Side-chain changes in a minibinder for a head-to-tail connector protein

The target was a head-to-tail connector protein, or possibly one domain of it. Its binding site combined a largely hydrophobic surface formed by helices, the loop at the start of the chain, and a nearby patch of mixed charged and nonpolar residues.

Target sequence: MRITPRAQEVNAVVEILESGEYEDPKALAKALIKEVAQILAQRDGFALAHIWQDGAAGLNFGPFGTEGDATKFGERLGGVGGSAHVVKLSSPELLIANQDGKKGWTPFCLVEECGHAPFAHSMAGTSRGACQVPGCDCTTYRK

The binder was a 63-residue miniprotein that laid two helices against this site.

Starting binder sequence: SRKKMTEVAIAVMETLRDGSEFILSILEKKHKKDPGNELYKNAIDFVFSSIDLYKAIIKKLRQ

This is the structural model for those sequences.
Amino acid sequence: MRITPRAQEVNAVVEILESGEYEDPKALAKALIKEVAQILAQRDGFALAHIWQDGAAGLNFGPFGTEGDATKFGERLGGVGGSAHVVKLSSPELLIANQDGKKGWTPFCLVEECGHAPFAHSMAGTSRGACQVPGCDCTTYRK
Amino acid sequence: SRKKMTEVAIAVMETLRDGSEFILSILEKKHKKDPGNELYKNAIDFVFSSIDLYKAIIKKLRQ
């Protein structure tokens, strides 16, 4: 679902420029990127994560714009075996904005032609394995 | 000066927009190869929403 920018979101970013006395462009850029990252994180995307009865990961559905929409989809999905869980998603832009502060960390798989999130990969103990996205041939989550 | 810092703010937003447009182009190519995959459709919608935000901020900064 495509989300229209809210006036309060736009104003919050512009206010950083207008309320701050920035002499260093890097300091301004950092503050602007931080505020944008917080706005995008607050645009809580939700997924419905399905888990089969044997604990294997099922399909993930979404994103939904609200928790309620994900819940309603899960109710309509019904008893296909196993359990369904509403999960809060992080935006890719939030992760890009945070990379300057974290060496060598990314939530997305580094395998070429994969790039899928950790929850798209099966769990094996404390690690993640094969990608469960239909048509993806990736056999391991690489970070 | 304030005018220079406004230009910096615009440049930052334009950089974020351009980066998101690049990501969008990759997602659109993947979606064409796998048109039944709702994950790509939903990711594309999310990236469009981010681009819309950056464009709205740029518009406000240029007023």
């Amino acid at each position: 679902m495509r989300i229209t920018p809210r006036a309060q979101e736009v104003n919050a970013v512009v206010e950083i420029l207008e309320s701050g006395e920035y002499e260093d462009p890097k300091a301004l850029a950092k503050a602007l990127i931080k505020e944008v990252a917080q706005i995008l994180a607050q645009r809580d995307g939700f997924a419905l994560a399905h888990i089969w009865q044997d604990g294997a990961a099922g399909l993930n559905f979404g994103p939904f714009g609200t928790e309620g929409d994900a819940t309603k989809f899960g109710e309509r999905l019904g008893g296909v075996g196993g359990s369904a869980h509403v999960v809060k998603l992080s935006s890719p832009e939030l992760l890009i904005a945070n990379q300057d502060g974290k060496k060598g960390w990314t939530p997305f798989c580094l395998v070429e032609e994969c790039g899928h999130a950790p929850f798209a990969h099966s769990m094996a103990g404390t690690s993640r394995g094969a990608c469960q996205v239909p048509g993806c041939d990736c056999t391991t989550y690489r970070k | 000066s304030r005018k220079k810092m406004t230009e910096v703010a615009i440049a930052v937003m334009e950089t974020l927009r351009d980066g998101s447009e690049f990501i969008l182009s990759i997602l659109e190519k993947k979606h064409k190869k796998d048109p039944g995959n709702e994950l790509y459709k939903n990711a594309i919608d999310f990236v469009f929403s981010s681009i819309d935000l950056y464009k709205a901020i740029i518009k406000k900064l240029r007023q």

All structures and effects on binding described here came from computed models of the complex, and none was measured. Each mutant was made from the baseline, meaning the best design up to that point, and compared with it. Changes always refer to binder positions.

Mutant 1. With I57E in place, predicted binding fell. In the starting binder, I57 on the second helix rested against target V10 and V13. The mutant could not be placed reliably on the target, so its contacts were unknown. A likely cause was the cost of pulling a charged glutamate out of water and setting it beside valines, which offer it no polar partner.

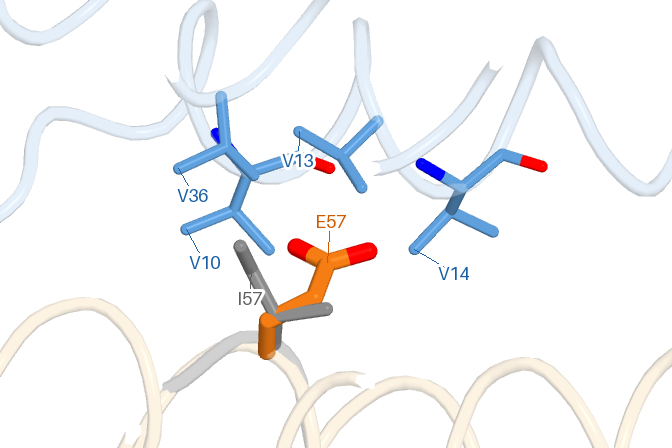
I57E near target V10, V13, V14 and V36, with the old side chain in gray, the new one in orange and target residues in blue. Dashes in these pictures mark polar contacts in a single prediction; the discussion ignores those that don't recur across predictions.

Mutant 2. Against the target, the variant with N42E and S49G was predicted to perform on par with the baseline. Both changes lay in the second helix. Binder N42 had only grazed target G62 and P63, whereas the longer E42 formed a hydrogen bond to the backbone of target M1. Glycine at binder position 49 gave up serine's packing and hydrogen bond with target I3, but kept the bond from its own backbone to target R43. The changes might have offset each other, or each might have mattered little. Neither was kept.

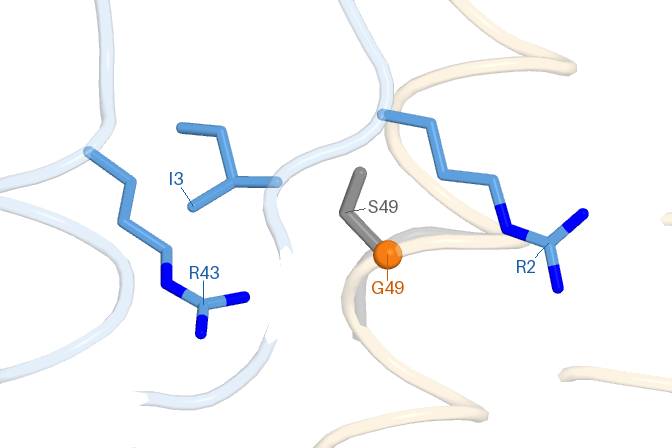
S49G beside target R2, I3 and R43.

Mutant 3. Under S25N and N42D, the modelled interface became neither stronger nor weaker. Binder position 25, on the first helix, made no lasting contact as either serine or asparagine. Aspartate at position 42 lost the faint contact with target G62 and P63, and the hydrogen bond between binder S20 and target E93 also disappeared. This suggested that those interactions contributed little, and the baseline stood.

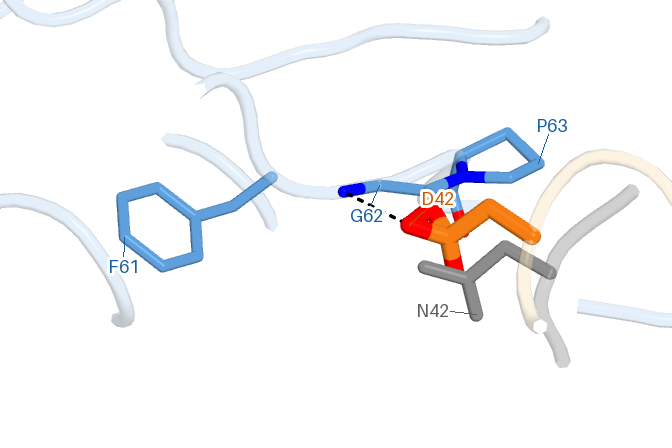
N42D with target F61, G62 and P63.

Mutant 4. Compared with the baseline, the binder carrying D34N showed no change in predicted affinity. This position sat in the loop between the binder's helices, where neither side chain held a contact with the target. Removing a negative charge so far from the interface plausibly had little to act on, and the change was set aside.

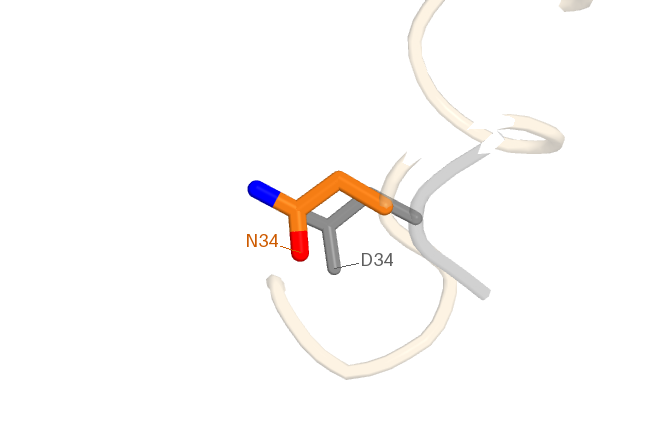
D34N, with no target residue close enough to be drawn.

Mutant 5. With I57W in place, computed binding dropped. Tryptophan preserved the hydrophobic character of the isoleucine that had met target V10 and V13, yet no dependable bound arrangement emerged. Its large, rigid ring system was probably too much for the space. Read alongside I57E, the result suggested that both size and polarity mattered here.

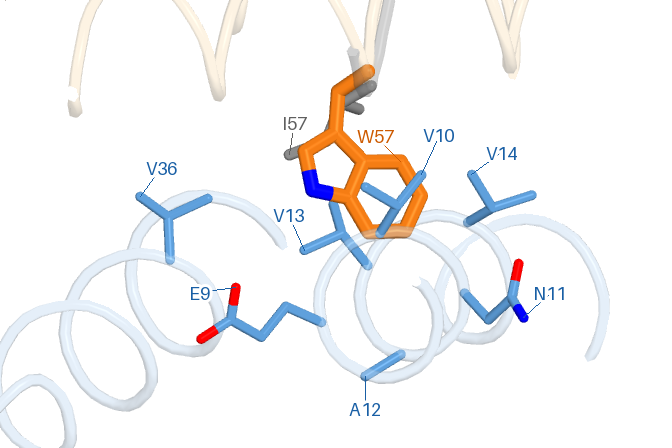
I57W among target residues including V10, V13, V14 and V36.

Mutant 6. The I57V variant performed about as well as the baseline in the predictions. Valine is branched like isoleucine but one carbon smaller, and it still reached target V10 and V13. Elsewhere, binder F46 lost its packing against target S91. A slightly smaller aliphatic side chain seemed sufficient at position 57, but it offered no advantage, so isoleucine stayed.

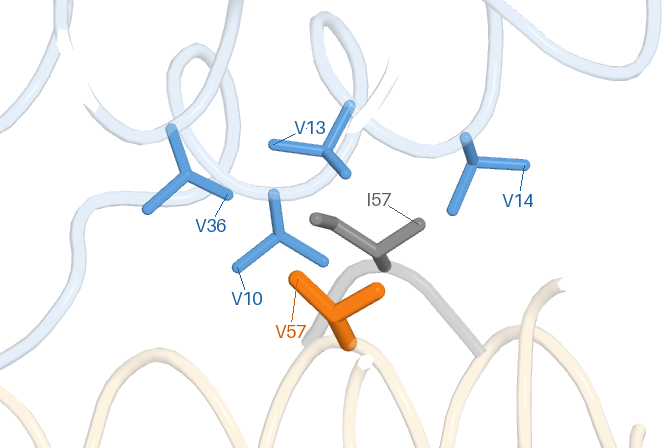
I57V facing target V10, V13, V14 and V36.

Mutant 7. Under N42E alone, the predicted strength of the interface was unchanged. Binder E42 again replaced a glancing contact with target G62 and P63 with a hydrogen bond to the backbone of target M1. Such a bond may gain little when water can satisfy both partners just as well. Since mutant 2 differed from this one only by S49G, the binder's S49 side chain also appeared dispensable, at least alongside E42. The starting design remained the baseline.

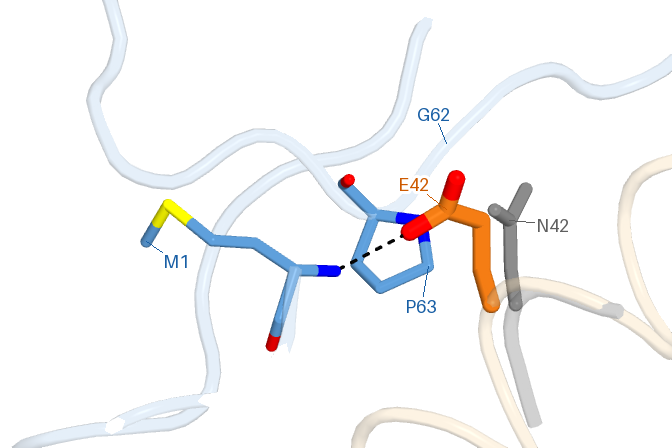
N42E near target M1, G62 and P63.

Mutant 8. Relative to the baseline, the binder carrying V12F showed a loss of predicted affinity. Binder V12, on the first helix, had nestled against target A29 and I33, but the mutant's position on the target was uncertain. Closely packed helices leave little spare room, so the phenyl ring may have held the two surfaces apart despite being hydrophobic.

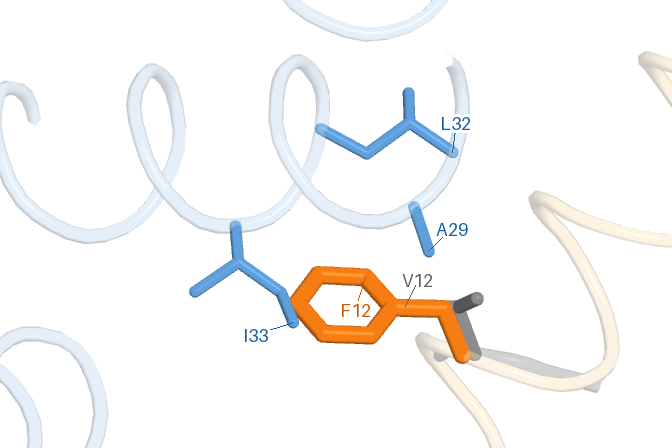
V12F opposite target A29, L32 and I33.

Mutant 9. With K60L in place, modelled binding weakened. Binder K60, near the end of the second helix, had lain across target V10 and V14. Leucine might seem a natural partner for two valines, and without a trustworthy model of this complex, the contacts did not explain the loss. One possibility was that lysine suited the edge of the patch, packing with its carbon chain while its charged tip stayed in polar surroundings.

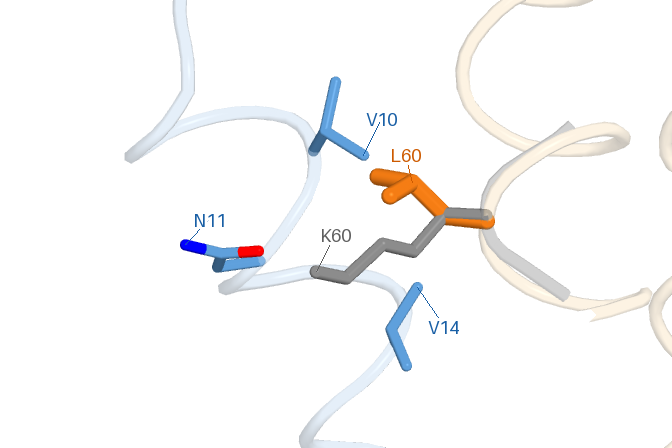
K60L alongside target V10, N11 and V14.

Mutant 10. Against the target, the variant with D52Q and L61H was predicted to fare worse than the baseline. On the binder's second helix, D52 had formed a salt bridge with target R2 and leaned on target P5, while L61 had covered target V14. Glutamine lacks the charge for that bridge, and histidine is a more polar neighbor for a valine. Either change or both could have been responsible, and the mutant gave no clear binding mode to inspect.

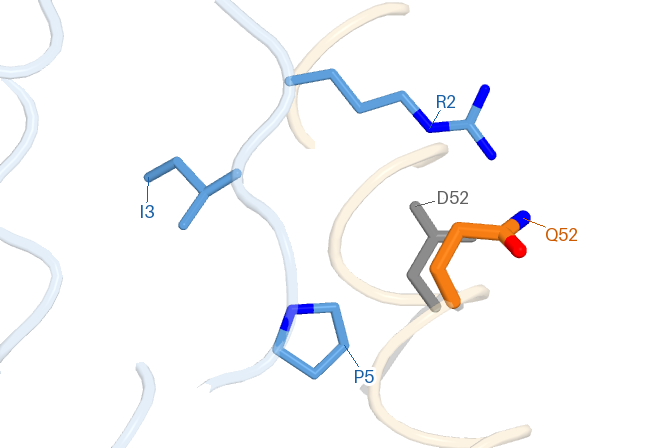
D52Q next to target R2, I3 and P5.

Mutant 11. Under F46M, the computed interface became stronger. Binder F46, on the second helix, had pressed against target S91 and P92, whereas M46 only brushed target D44, S90 and S91. Binder M5 also lost its contact with target Y22, so the contacts alone did not account for the gain. Perhaps a flexible methionine fitted this rather polar spot more easily than a rigid ring. F46M was carried forward in the new baseline.

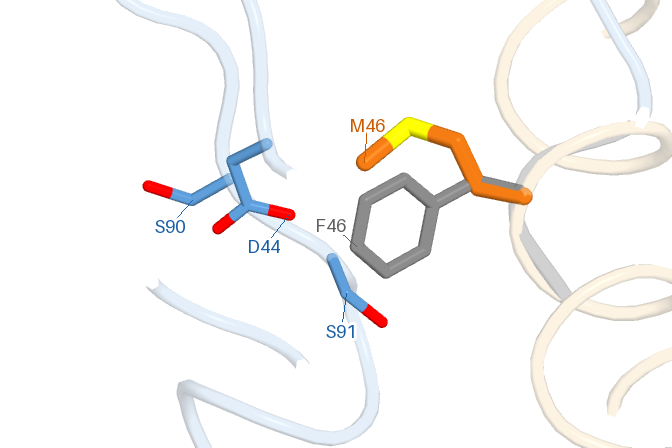
F46M with target D44, S90 and S91.

Mutant 12. Compared with that baseline, the binder carrying G19E showed a gain in predicted affinity. Binder G19, on the first helix, had scarcely reached target F119, and E19 made only light contact with target P118 and F119. New packing appeared elsewhere, between binder L16 and target F119 and between binder A43 and target P92. Glutamate favors a helix much more than glycine does, so it may have helped by steadying the binder's shape. G19E joined F46M in the baseline.

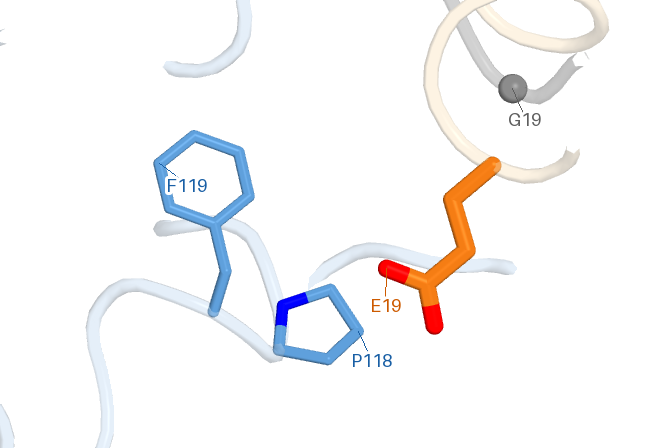
G19E near target P118 and F119.

Mutant 13. With A9D and D52Y in place, predicted binding fell sharply. Binder A9, on the first helix, had sat just within reach of target L17, L28 and L32, an oily setting poorly suited to aspartate. Tyrosine at binder position 52 removed the charge that paired with target R2 and added bulk near target P5. No reliable complex was obtained, and the blame could not be divided between the two changes.

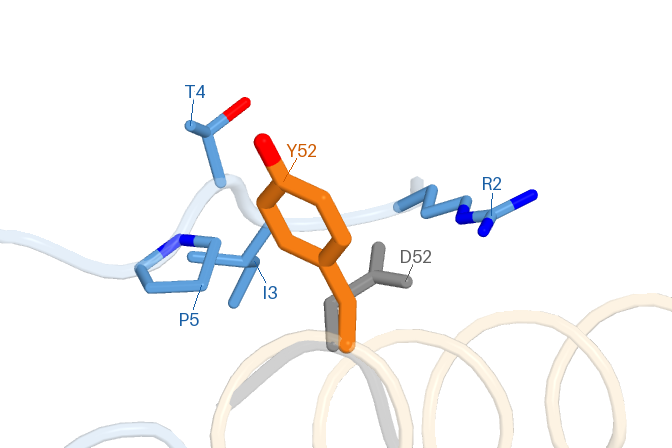
D52Y beside target R2, I3, T4 and P5.

Mutant 14. The variant with M5Y and S50V performed far worse than the baseline in the predictions. Binder M5, early in the first helix, had fitted against target E23, P25 and L28, where a stiff tyrosine ring might have been hard to accommodate. Binder S50, on the second helix, had only skimmed target L40 and R43, and valine there brought a branched side chain with no hydroxyl. The mutant's placement was too uncertain to test either explanation, and neither change was made alone.

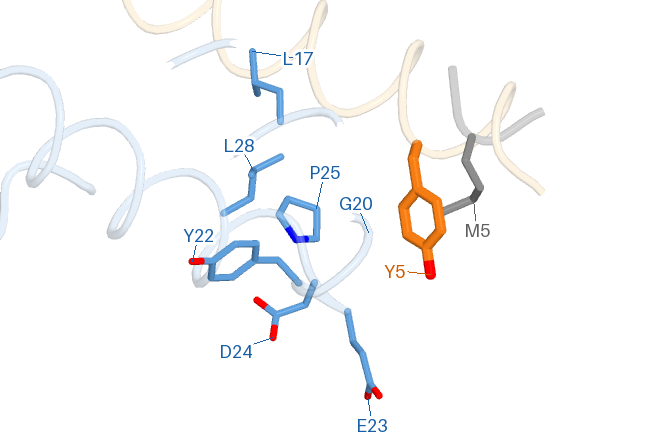
M5Y among target residues including Y22, E23, P25 and L28.

Mutant 15. Under K30H, the modelled interface was about as strong as before. Binder K30, at the far end of the first helix, had made marginal contact with target D100, and H30 found no consistent partner. The binder shifted on the target, and its M5, L16 and I23 lost their packing with target E23, F119 and E93, respectively. Those contacts seemed able to come and go at little cost. The change was not kept.

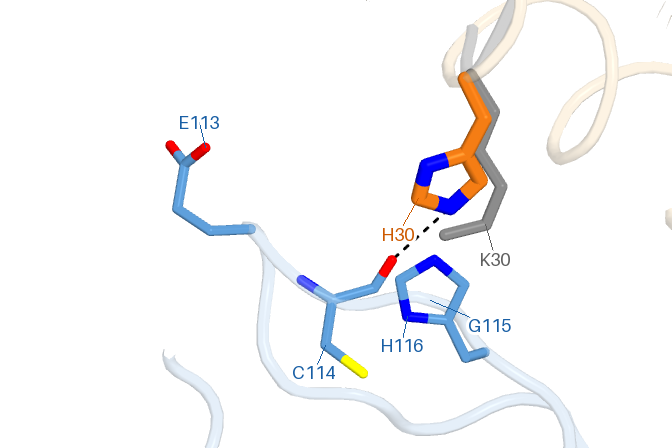
K30H with target E113, C114, G115 and H116.

Mutant 16. Next to the baseline, the binder carrying I57M showed no change in expected affinity. Methionine kept the contact with target V13 but not with target V10. Around it, binder A56 picked up target V10, and binder L53 gained target E9 and R43, while binder L61 lost target V14 and binder M5 lost target E23. The neighbors apparently adjusted around a flexible nonpolar side chain, with gains and losses roughly balanced. Isoleucine was retained.

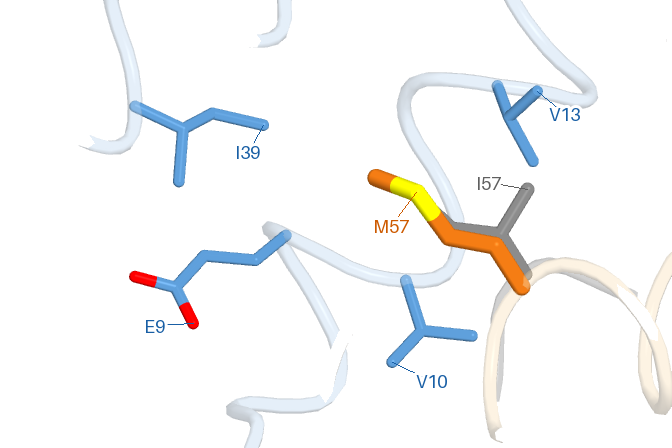
I57M near target E9, V10, V13 and I39.

Mutant 17. With V47A and S50K in place, predicted binding rose. On the second helix, binder V47 had rested on target P92, a contact the smaller alanine gave up. Binder K50 packed against target L40, which serine had hardly reached. Binder L16 and M46 also lost contacts with target F119 and P92, respectively. Lysine's long carbon chain offered a plausible source of the gain, but alanine is also a better helix former than valine, so neither change could take sole credit. Both entered the baseline.

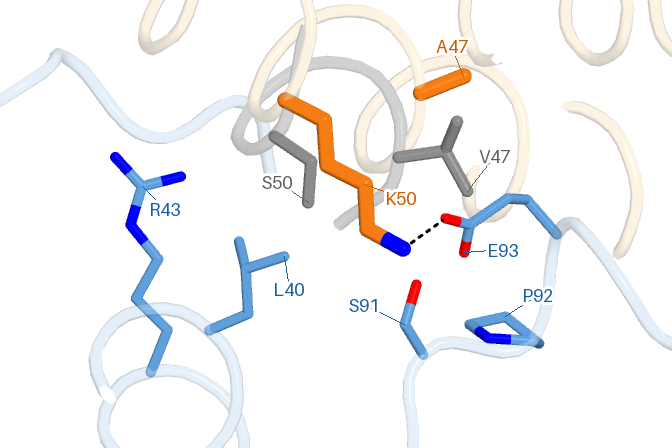
V47A and S50K with target L40, R43, S91, P92 and E93.

Mutant 18. Against the target, the L27F variant was predicted to match the baseline. Binder L27, on the first helix, had lain against target I96, while phenylalanine made no persistent contact. Binder K30 also let go of target I96, and binder V12 gained packing with target L32. That gain may have compensated, or the lost contacts may have been minor. The baseline kept its leucine.

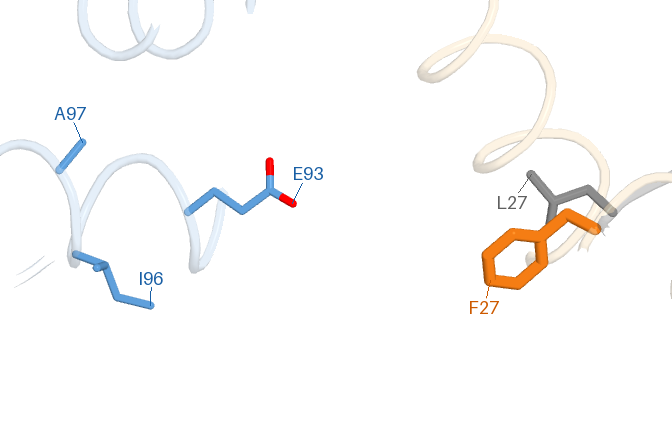
L27F near target E93, I96 and A97.

The best design overall was mutant 17, which differed from the start by G19E, F46M, V47A and S50K. Its predicted binding was far better than that of the starting design, and its interface was modelled with confidence.

Final binder sequence: SRKKMTEVAIAVMETLRDESEFILSILEKKHKKDPGNELYKNAIDMAFSKIDLYKAIIKKLRQ

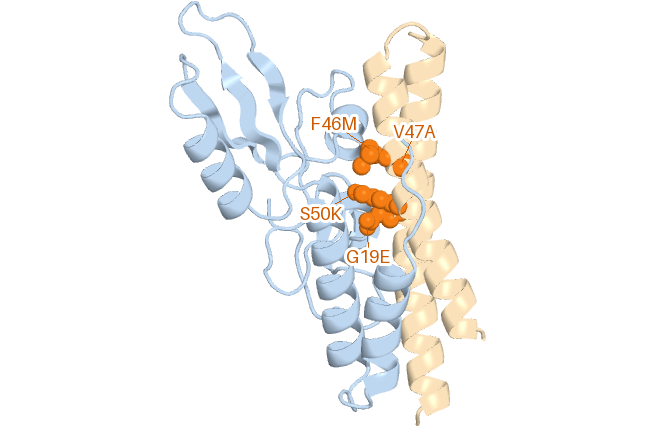
The final complex, with the target in pale blue, the binder in pale orange and the side chains changed by G19E, F46M, V47A and S50K as orange spheres.

The predictions favored a binder that covered the target's hydrophobic helices with nonpolar side chains of modest size. On the first helix, binder M5 and V8 met target P25 and L28, binder V12 met target A29 and I33, and binder M13 met target L32 and V36. On the second, binder I57, K60 and L61 covered target V10, V13 and V14. Position 57 accepted isoleucine, valine or methionine, while position 60 did better with lysine than leucine, and that lysine also hydrogen-bonded to target N11 in the final model. Binder D45, F48, S49, D52, L53 and A56 lined the target's opening loop, with the acidic D52 paired to target R2.

Around this core, the predictions preferred glutamate to glycine at binder position 19, methionine to phenylalanine at 46, and alanine at 47 together with lysine at 50. They disfavored bulky rings at 12 and 57 and a negative charge at 57. Replacing binder D52 also looked risky, as did A9D, M5Y, S50V and L61H, although each of these was seen only as part of a double change.